Interviewer: The target is a DUF4240 domain-containing protein from Bacteroidota: MDIDYQIEKLKKISIRGRFAFGMKCLEQYAIENELSDKCINKIFDSLWEFTSSDELDIWEEKISDINPKYILNINPENIETEFPTITLDEYYEIKEFYKSSDKHFVSMVSEIIEIGVGNLYGGTDDYSSWTLNPTLELIKLAELNLKQIPKIENFEFSKFSEDNGWGNKINRKSLE

The starting nanobody, numbered sequentially along the chain, is: EVQLVESGGGLVQAGGSLRLSCVASGITISRRIMAWYRQPPGNERDWVATIRRRRRVYADSVKGRFTVSRDNAKNTLYLQMNSLEPEDTATYYCWDLRSNIWGQGTLVTVSS

In silico complex, binder last:
Amino acid sequence: MDIDYQIEKLKKISIRGRFAFGMKCLEQYAIENELSDKCINKIFDSLWEFTSSDELDIWEEKISDINPKYILNINPENIETEFPTITLDEYYEIKEFYKSSDKHFVSMVSEIIEIGVGNLYGGTDDYSSWTLNPTLELIKLAELNLKQIPKIENFEFSKFSEDNGWGNKINRKSLE
Amino acid sequence: EVQLVESGGGLVQAGGSLRLSCVASGITISRRIMAWYRQPPGNERDWVATIRRRRRVYADSVKGRFTVSRDNAKNTLYLQMNSLEPEDTATYYCWDLRSNIWGQGTLVTVSS
């Protein structure tokens, strides 16, 4: 598929739709690689809250503490102060899980988080370039790492014209 | 009770710099989503910059010229404005997302 055609499709899909697409890619990765770590369920549940949450500022605060970008790269003097929404046990469990995970999987998690937070409270333009770009990066990662890539067309129901670009809430179970 | 008090506005020549301050009380700002907005004379309030716990985001019109930051010890939000242009003339407001409280504003006038 022409990259320009793919971009034009994505511009019509809401931020919540782009996020949900990313999550289906991440879940497919977990299936294809038989990942069964207890951290996966915690991470995926926390990520999925985005599509149905009324309180995205709370979600952003929580997701920031499990973001690989921060948990792998910050060496805090006090973990509870720097990562206040997770327990000490959770901090070490998630950090070690990411460290032992494939680099491309960790990158997929990072890009999905960027879709959720990229335009949070900063307003959307005509197509939310700040969330489109990480969606395109995620597609590249999916092409490199998945045998079966979820179809972008399955997310066209979630329109960028809805809710000022954010789209209507999406129930995780409706996509199973 | 949450209060936000802006200061540091004034008259400055084009190409100059100013630093705005927003002192917060009733909240601890260190992890909050906070923003700067501006209202040019006779116009609507426009978004300028947002600071989140670990990231900063800017309107295209100020990117590269303005920097938002905070000093947690002073509970103060800053907006450093460089390479000022007459189009930057406005009343600048700070805002806290959670409380939905605005400051009183501080006027910035940029002369040619």
């Amino acid at each position: 598929m022409d990259i320009d055609y793919q971009i034009e499709k994505l511009k019509k899909i809401s931020i919540r739709g782009r996020f949900a697409f990313g999550m289906k890619c991440l879940e497919q990765y977990a299936i294809e690689n038989e990942l069964s770590d207890k951290c996966i369920n915690k991470i995926f549940d926390s990520l999925w809250e985005f599509t149905s949450s009324d309180e995205l500022d709370i979600w952003e605060e929580k997701i920031s503490d499990i973001n690989p970008k921060y948990i792998l790269n910050i060496n805090p003097e006090n973990i509870e102060t720097e990562f206040p929404t997770i327990t000490l046990d959770e901090y070490y469990e998630i950090k070690e899980f990411y460290k032992s995970s494939d680099k491309h999987f960790v990158s997929m998690v990072s890009e999905i988080i960027e879709i959720g937070v990229g335009n949070l409270y900063g307003g959307t333009d005509d197509y939310s370039s700040w969330t489109l770009n990480p969606t395109l990066e995620l597609i590249k990662l999916a092409e490199l790492n998945l045998k079966q890539i979820p179809k972008i067309e399955n997310f066209e129901f979630s329109k960028f014209s809805e809710d000022n670009g954010w789209g209507n809430k999406i129930n995780r179970k409706s996509l199973e | 009770e949450v209060q936000l008090v802006e200061s540091g506005g004034g008259l400055v020549q084009a190409g100059g710099s100013l630093r705005l301050s927003c002192v917060a009380s009733g909240i601890t700002i260190s992890r909050r989503i906070m923003a700067w907005y501006r209202q040019p004379p006779g116009n609507e309030r426009d978004w300028v910059a947002t600071i989140r716990r670990r990231r900063r985001v800017y309107a295209d019109s100020v990117k590269g010229r303005f920097t938002v930051s905070r000093d947690n010890a002073k509970n103060t939000l800053y907006l450093q404005m460089n390479s000022l242009e007459p189009e930057d003339t406005a009343t600048y407001y700070c805002w806290d997302l959670r409380s939905n409280i605005w400051g009183q504003g501080t006027l910035v006038t940029v002369s040619s």

All structures and outcomes here are computed predictions, not measurements.

Binder R54, in CDR2, salt-bridges target D65 and E82, hydrogen-bonds to S64 and rests against Y70 and I74. How would you characterise the predicted impact of R54Y on the bound state?

Designer: It is destabilised, and no reliable pose emerges. Neutral tyrosine probably cannot replace a cation shared between two carboxylates. The starting design remains the incumbent.

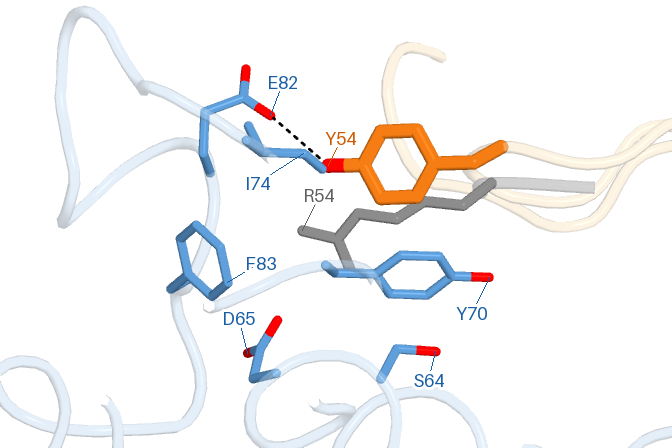
R54Y near target S64, D65 and E82, with the old side chain gray, the new orange and target residues blue. Dashes in these pictures mark polar contacts in a single prediction; a bond that most other predictions lack is treated as absent in the text.

Interviewer: Binder L97, in CDR3, only grazes target D57. Does L97F make the binder less effective?

Designer: No, it is predicted to be more effective and becomes the incumbent. The ring lies against target D57, probably filling space that leucine leaves open.

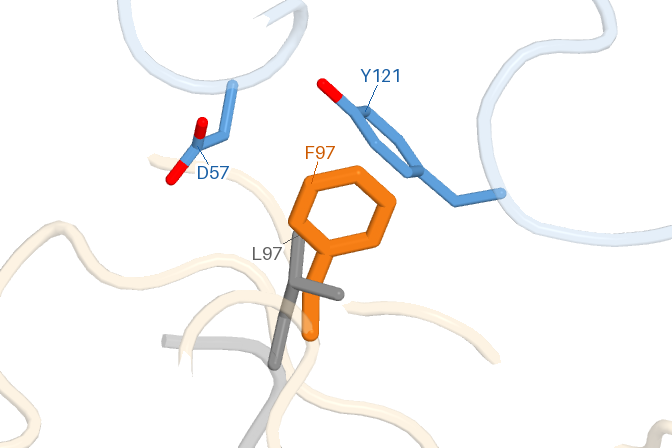
L97F beside target D57 and Y121.

Interviewer: Binder N100, also in CDR3, has no lasting target contact. Does N100K compromise recognition?

Designer: Predicted recognition is essentially unaffected. Lysine finds no partner either, so the extra charge seems to add nothing here. N100 stays.

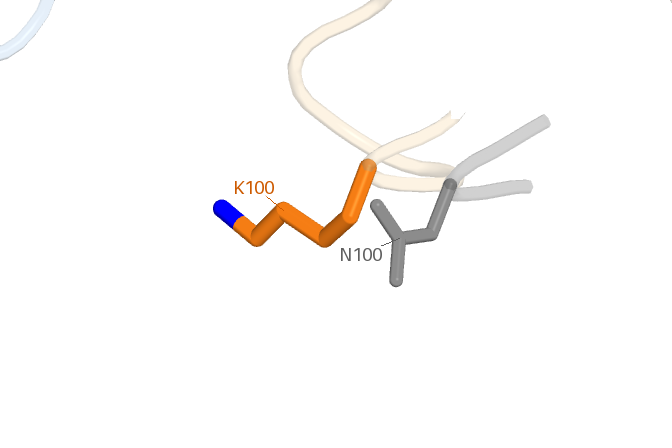
N100K, with no target residue close enough to draw.

Interviewer: Binder R31 in CDR1, R53 in CDR2 and R98 in CDR3 salt-bridge target E61, D65 and D57, respectively. Does R31K+R53K+R98F strengthen or weaken the complex?

Designer: It is predicted to weaken it greatly, leaving no dependable pose, and is dropped. Lysine keeps the charge but offers fewer hydrogen bonds, while phenylalanine cannot form a salt bridge. Any of the mutations could be responsible.

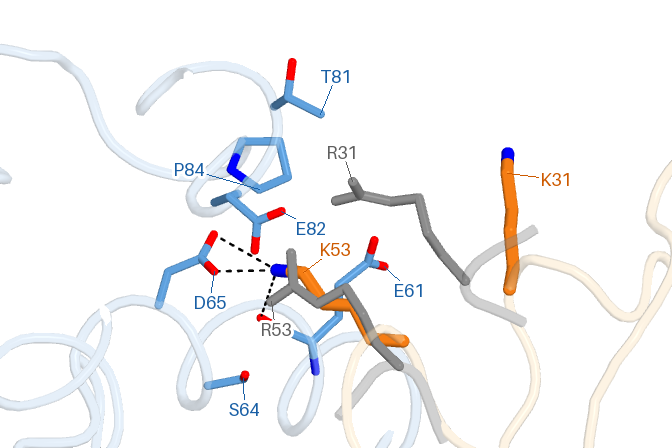
R53K and R31K near target E61, D65 and P84.

Interviewer: Besides bridging target D65, binder R53 touches P84 and bonds to the E61 backbone. Binder V57, in CDR2, brushes target W130, and F97 meets target D57. With R53I+V57L+F97Y, does the binder become less sticky?

Designer: Yes, less sticky in the model, so the incumbent stands. I53 contacts target E60 and E61, L57 meets W130, and Y97 also reaches Y121. Binder R31 picks up D65, but binder W47 and T50 lose their bonds to the Y121 backbone. The added packing may not repay the lost polar contacts.

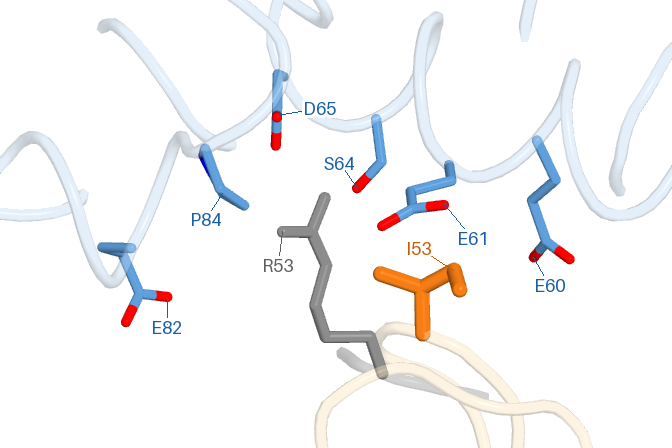
R53I near target E60, E61 and D65.

Interviewer: Binder R54 bridges target D65 and E82, its neighbour R55 pairs with E114, and R98 pairs with target D57. Summarise the binding consequence of R54H+R55L+R98L.

Designer: Sharply reduced predicted binding, without a trustworthy pose, so we discard it. Removing these cations together probably leaves the target's acidic side chains without partners, though their separate costs are unclear.

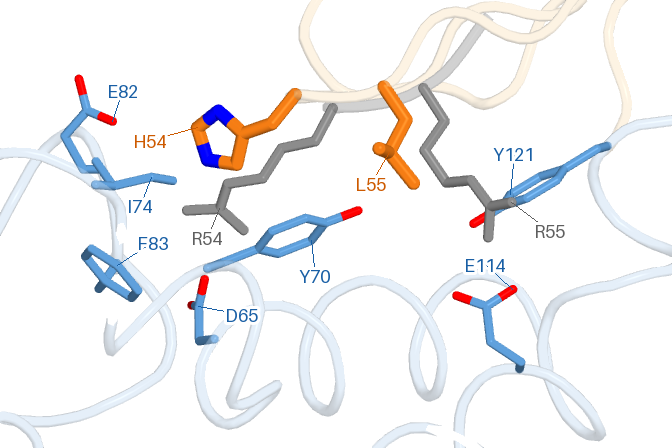
R54H and R55L near target D65, E82 and E114.

Interviewer: In CDR2, binder R52 touches target V117 and Y121 and bonds to the V117 backbone, while V57 and Y58 skim W130. How does R52F+V57D+Y58L affect the bound state?

Designer: It is predicted to be stabilised, making this the incumbent. F52 sits against target E60 and L120, binder D57 meets W130, and L58 still only skims it. Binder R53 gains a salt bridge to E61, and binder Y37 replaces W47 and T50 in bonding to the Y121 backbone. This largely nonpolar patch may suit an uncharged residue 52, but no mutation can take sole credit.

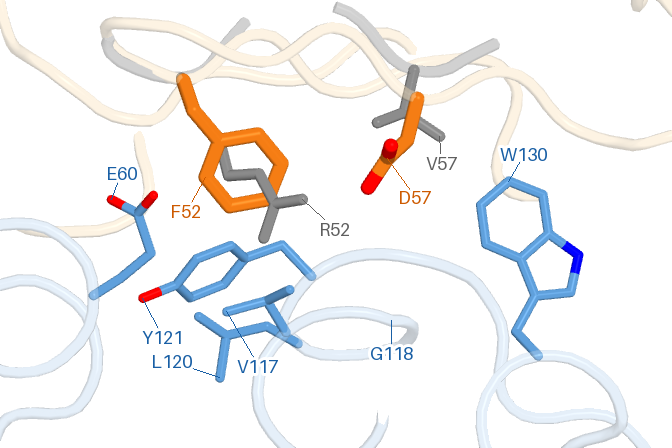
R52F and V57D near target E60, L120, Y121 and W130.

Interviewer: Binder R54 now salt-bridges target D65 and hydrogen-bonds to S64 and the E82 backbone. Does R54D render the binder less effective?

Designer: Yes, far less effective by prediction, with no convincing pose. Aspartate is short and would bring negative charge to an already acidic site. We keep R54.

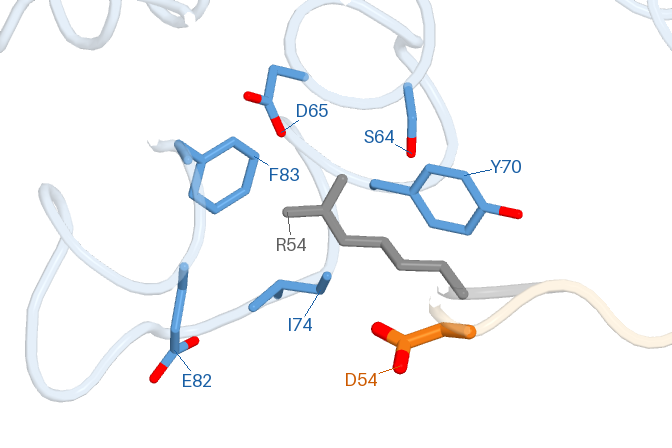
R54D laid onto the earlier design's pose, near target S64, D65 and E82.

Interviewer: Binder F52 rests on target E60 and L120. Does F52T compromise recognition?

Designer: No, predicted recognition improves, and this mutant is the new incumbent. T52 contacts target Y121, binder T50 takes the bond to its backbone back from Y37, and R54 regains its salt bridge to E82. A smaller side chain may let CDR2 settle more comfortably.

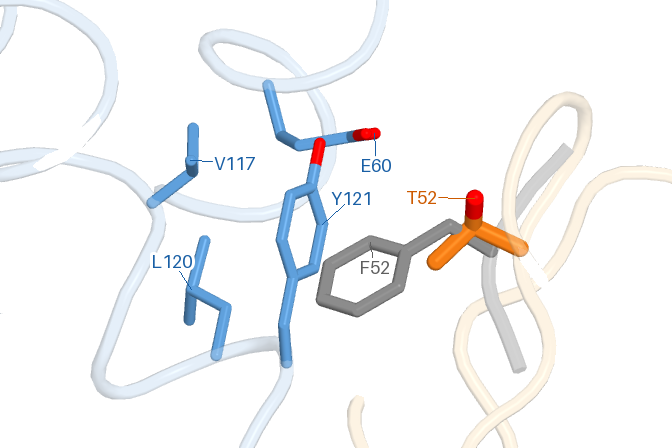
F52T near target E60, L120 and Y121.

Interviewer: Binder I33, in CDR1, nestles against target D57, E60 and L120. Does I33L strengthen or weaken the complex?

Designer: The model says it weakens it, so I33 stays. Leucine keeps target D57 and L120 but loses E60, and binder F97 loses L120 as nearby contacts shift. With size unchanged, isoleucine's branching probably fits better.

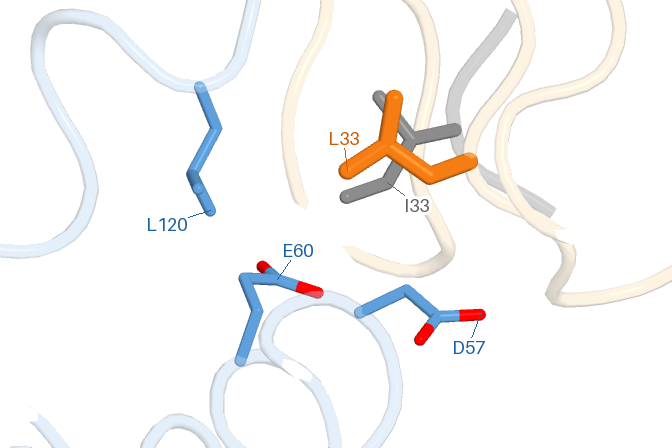
I33L beside target D57, E60 and L120.

Interviewer: Binder F97 lies against target D57 and L120. With F97L, does the binder become less sticky?

Designer: Yes, it is expected to be much less sticky, so F97 stays. Leucine loses L120 and scarcely reaches target D57. Together with the earlier reverse swap, this suggests the ring fills a real gap.

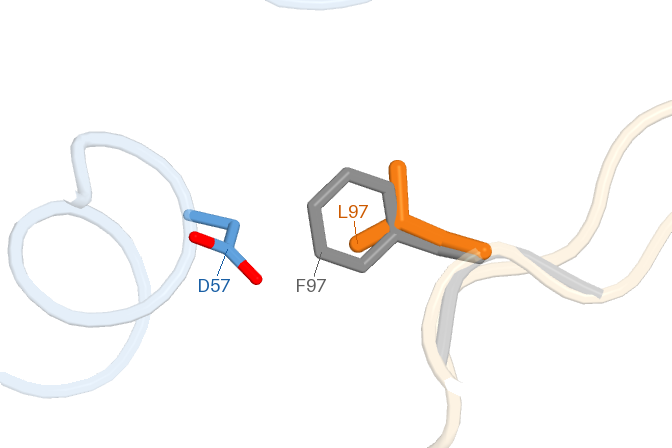
F97L beside target D57, with the old binder laid onto the new pose.

Interviewer: Binder R31 pairs with target E61, T50 in CDR2 touches Y121 and bonds to its backbone, and F97 covers target D57 and L120. What is the binding consequence of R31Y+T50V+F97L?

Designer: Greatly reduced predicted binding and no reliable pose, so the incumbent holds. Tyrosine lacks the charge and valine the hydroxyl, but F97L is very costly alone, so we cannot tell what the others contribute.

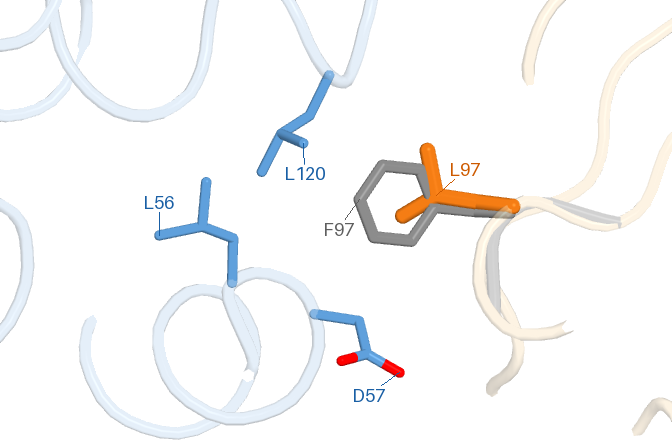
F97L laid onto the earlier design's pose, near target L56, D57 and L120.

Interviewer: Binder R53 bridges target D65 and bonds to the E61 and E82 backbones, R54 bridges D65 and E82, and binder D57 touches W130. How would you characterise the impact of R53K+R54H+D57S?

Designer: The modelled bound state is strongly destabilised, and the mutant is dropped. K53 keeps target D65 and E82 but loses E61 and P84. H54 retains S64 and Y70 but neither salt bridge, while S57 still meets W130. The thinner charged network is the likeliest cause.

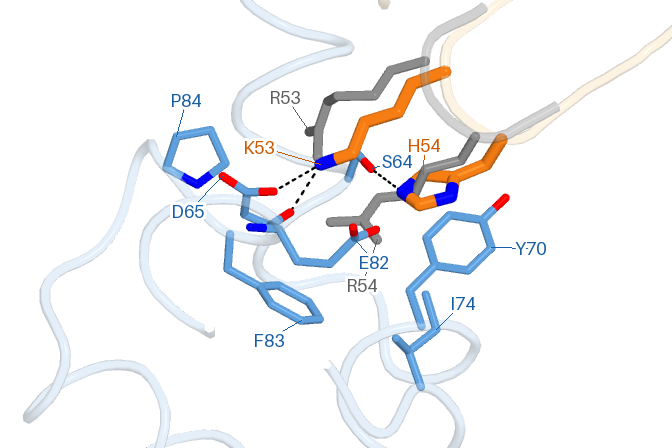
R54H and R53K near target S64, D65, Y70 and E82.

Interviewer: Binder D57 leans on target W130. Does D57E render the binder less effective?

Designer: No, it is predicted to be about equally effective, so we keep aspartate. The longer glutamate also reaches target Y121, and binder R54 gains a bond to the S64 backbone. The contacts don't explain why these bring no benefit.

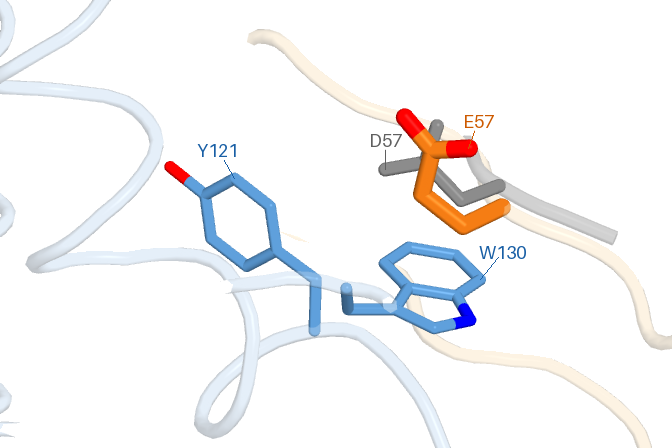
D57E beside target Y121 and W130.

Interviewer: Binder D57 meets target W130, F97 covers target D57 and L120, and R98 salt-bridges target D57 and touches I58. Does D57G+F97M+R98Y compromise recognition?

Designer: Yes, predicted recognition is severely compromised, with no credible pose, and the incumbent stays. Losing both the ring and the charge around target D57 is a plausible cause, although glycine may also loosen CDR2.

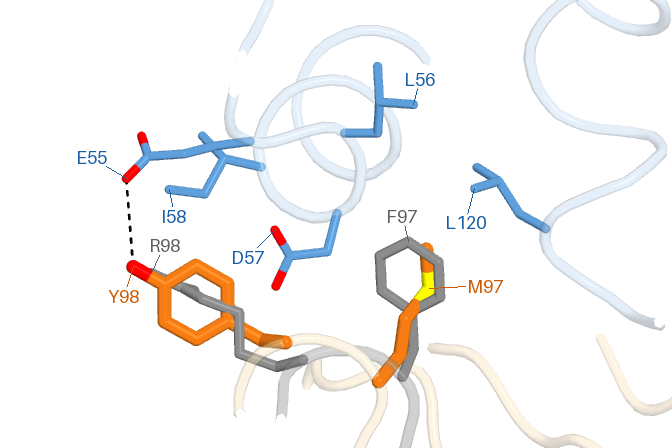
R98Y and F97M near target D57, I58 and L120.

Interviewer: Which design comes out best overall?

Designer: It carries R52T+V57D+Y58L+L97F and is predicted to bind far better than the start, with moderate confidence in its interface. Its sequence is: EVQLVESGGGLVQAGGSLRLSCVASGITISRRIMAWYRQPPGNERDWVATITRRRRDLADSVKGRFTVSRDNAKNTLYLQMNSLEPEDTATYYCWDFRSNIWGQGTLVTVSS

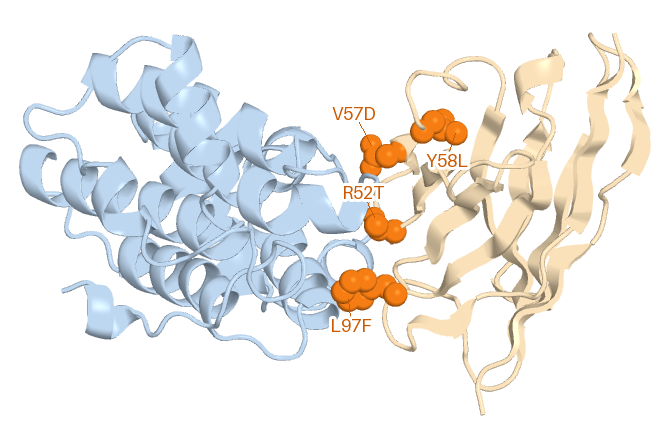
The final complex, target pale blue and binder pale orange, with side chains that differ from the start as orange spheres.

Interviewer: What does this target want from a binder?

Designer: The predictions favor arginines facing its acidic residues, most clearly binder R54 between target D65 and E82. Binder R31, R53, R55 and R98 pair with target E61, D65, E114 and D57, respectively, though they are only ever changed alongside other residues.

They also favor close shape matching around target L120 and Y121: phenylalanine at binder position 97, isoleucine at 33, a compact threonine at 52, and T50 bonding to the Y121 backbone. Framework W47 covers target G122, G123 and W130, and binder position 57 accepts aspartate or glutamate.

They argue against neutral or acidic residues at binder position 54, leucine at 33 or 97, and replacing several salt-bridging arginines at once. Extra charge at binder position 100, out of the target's reach, brings no predicted gain.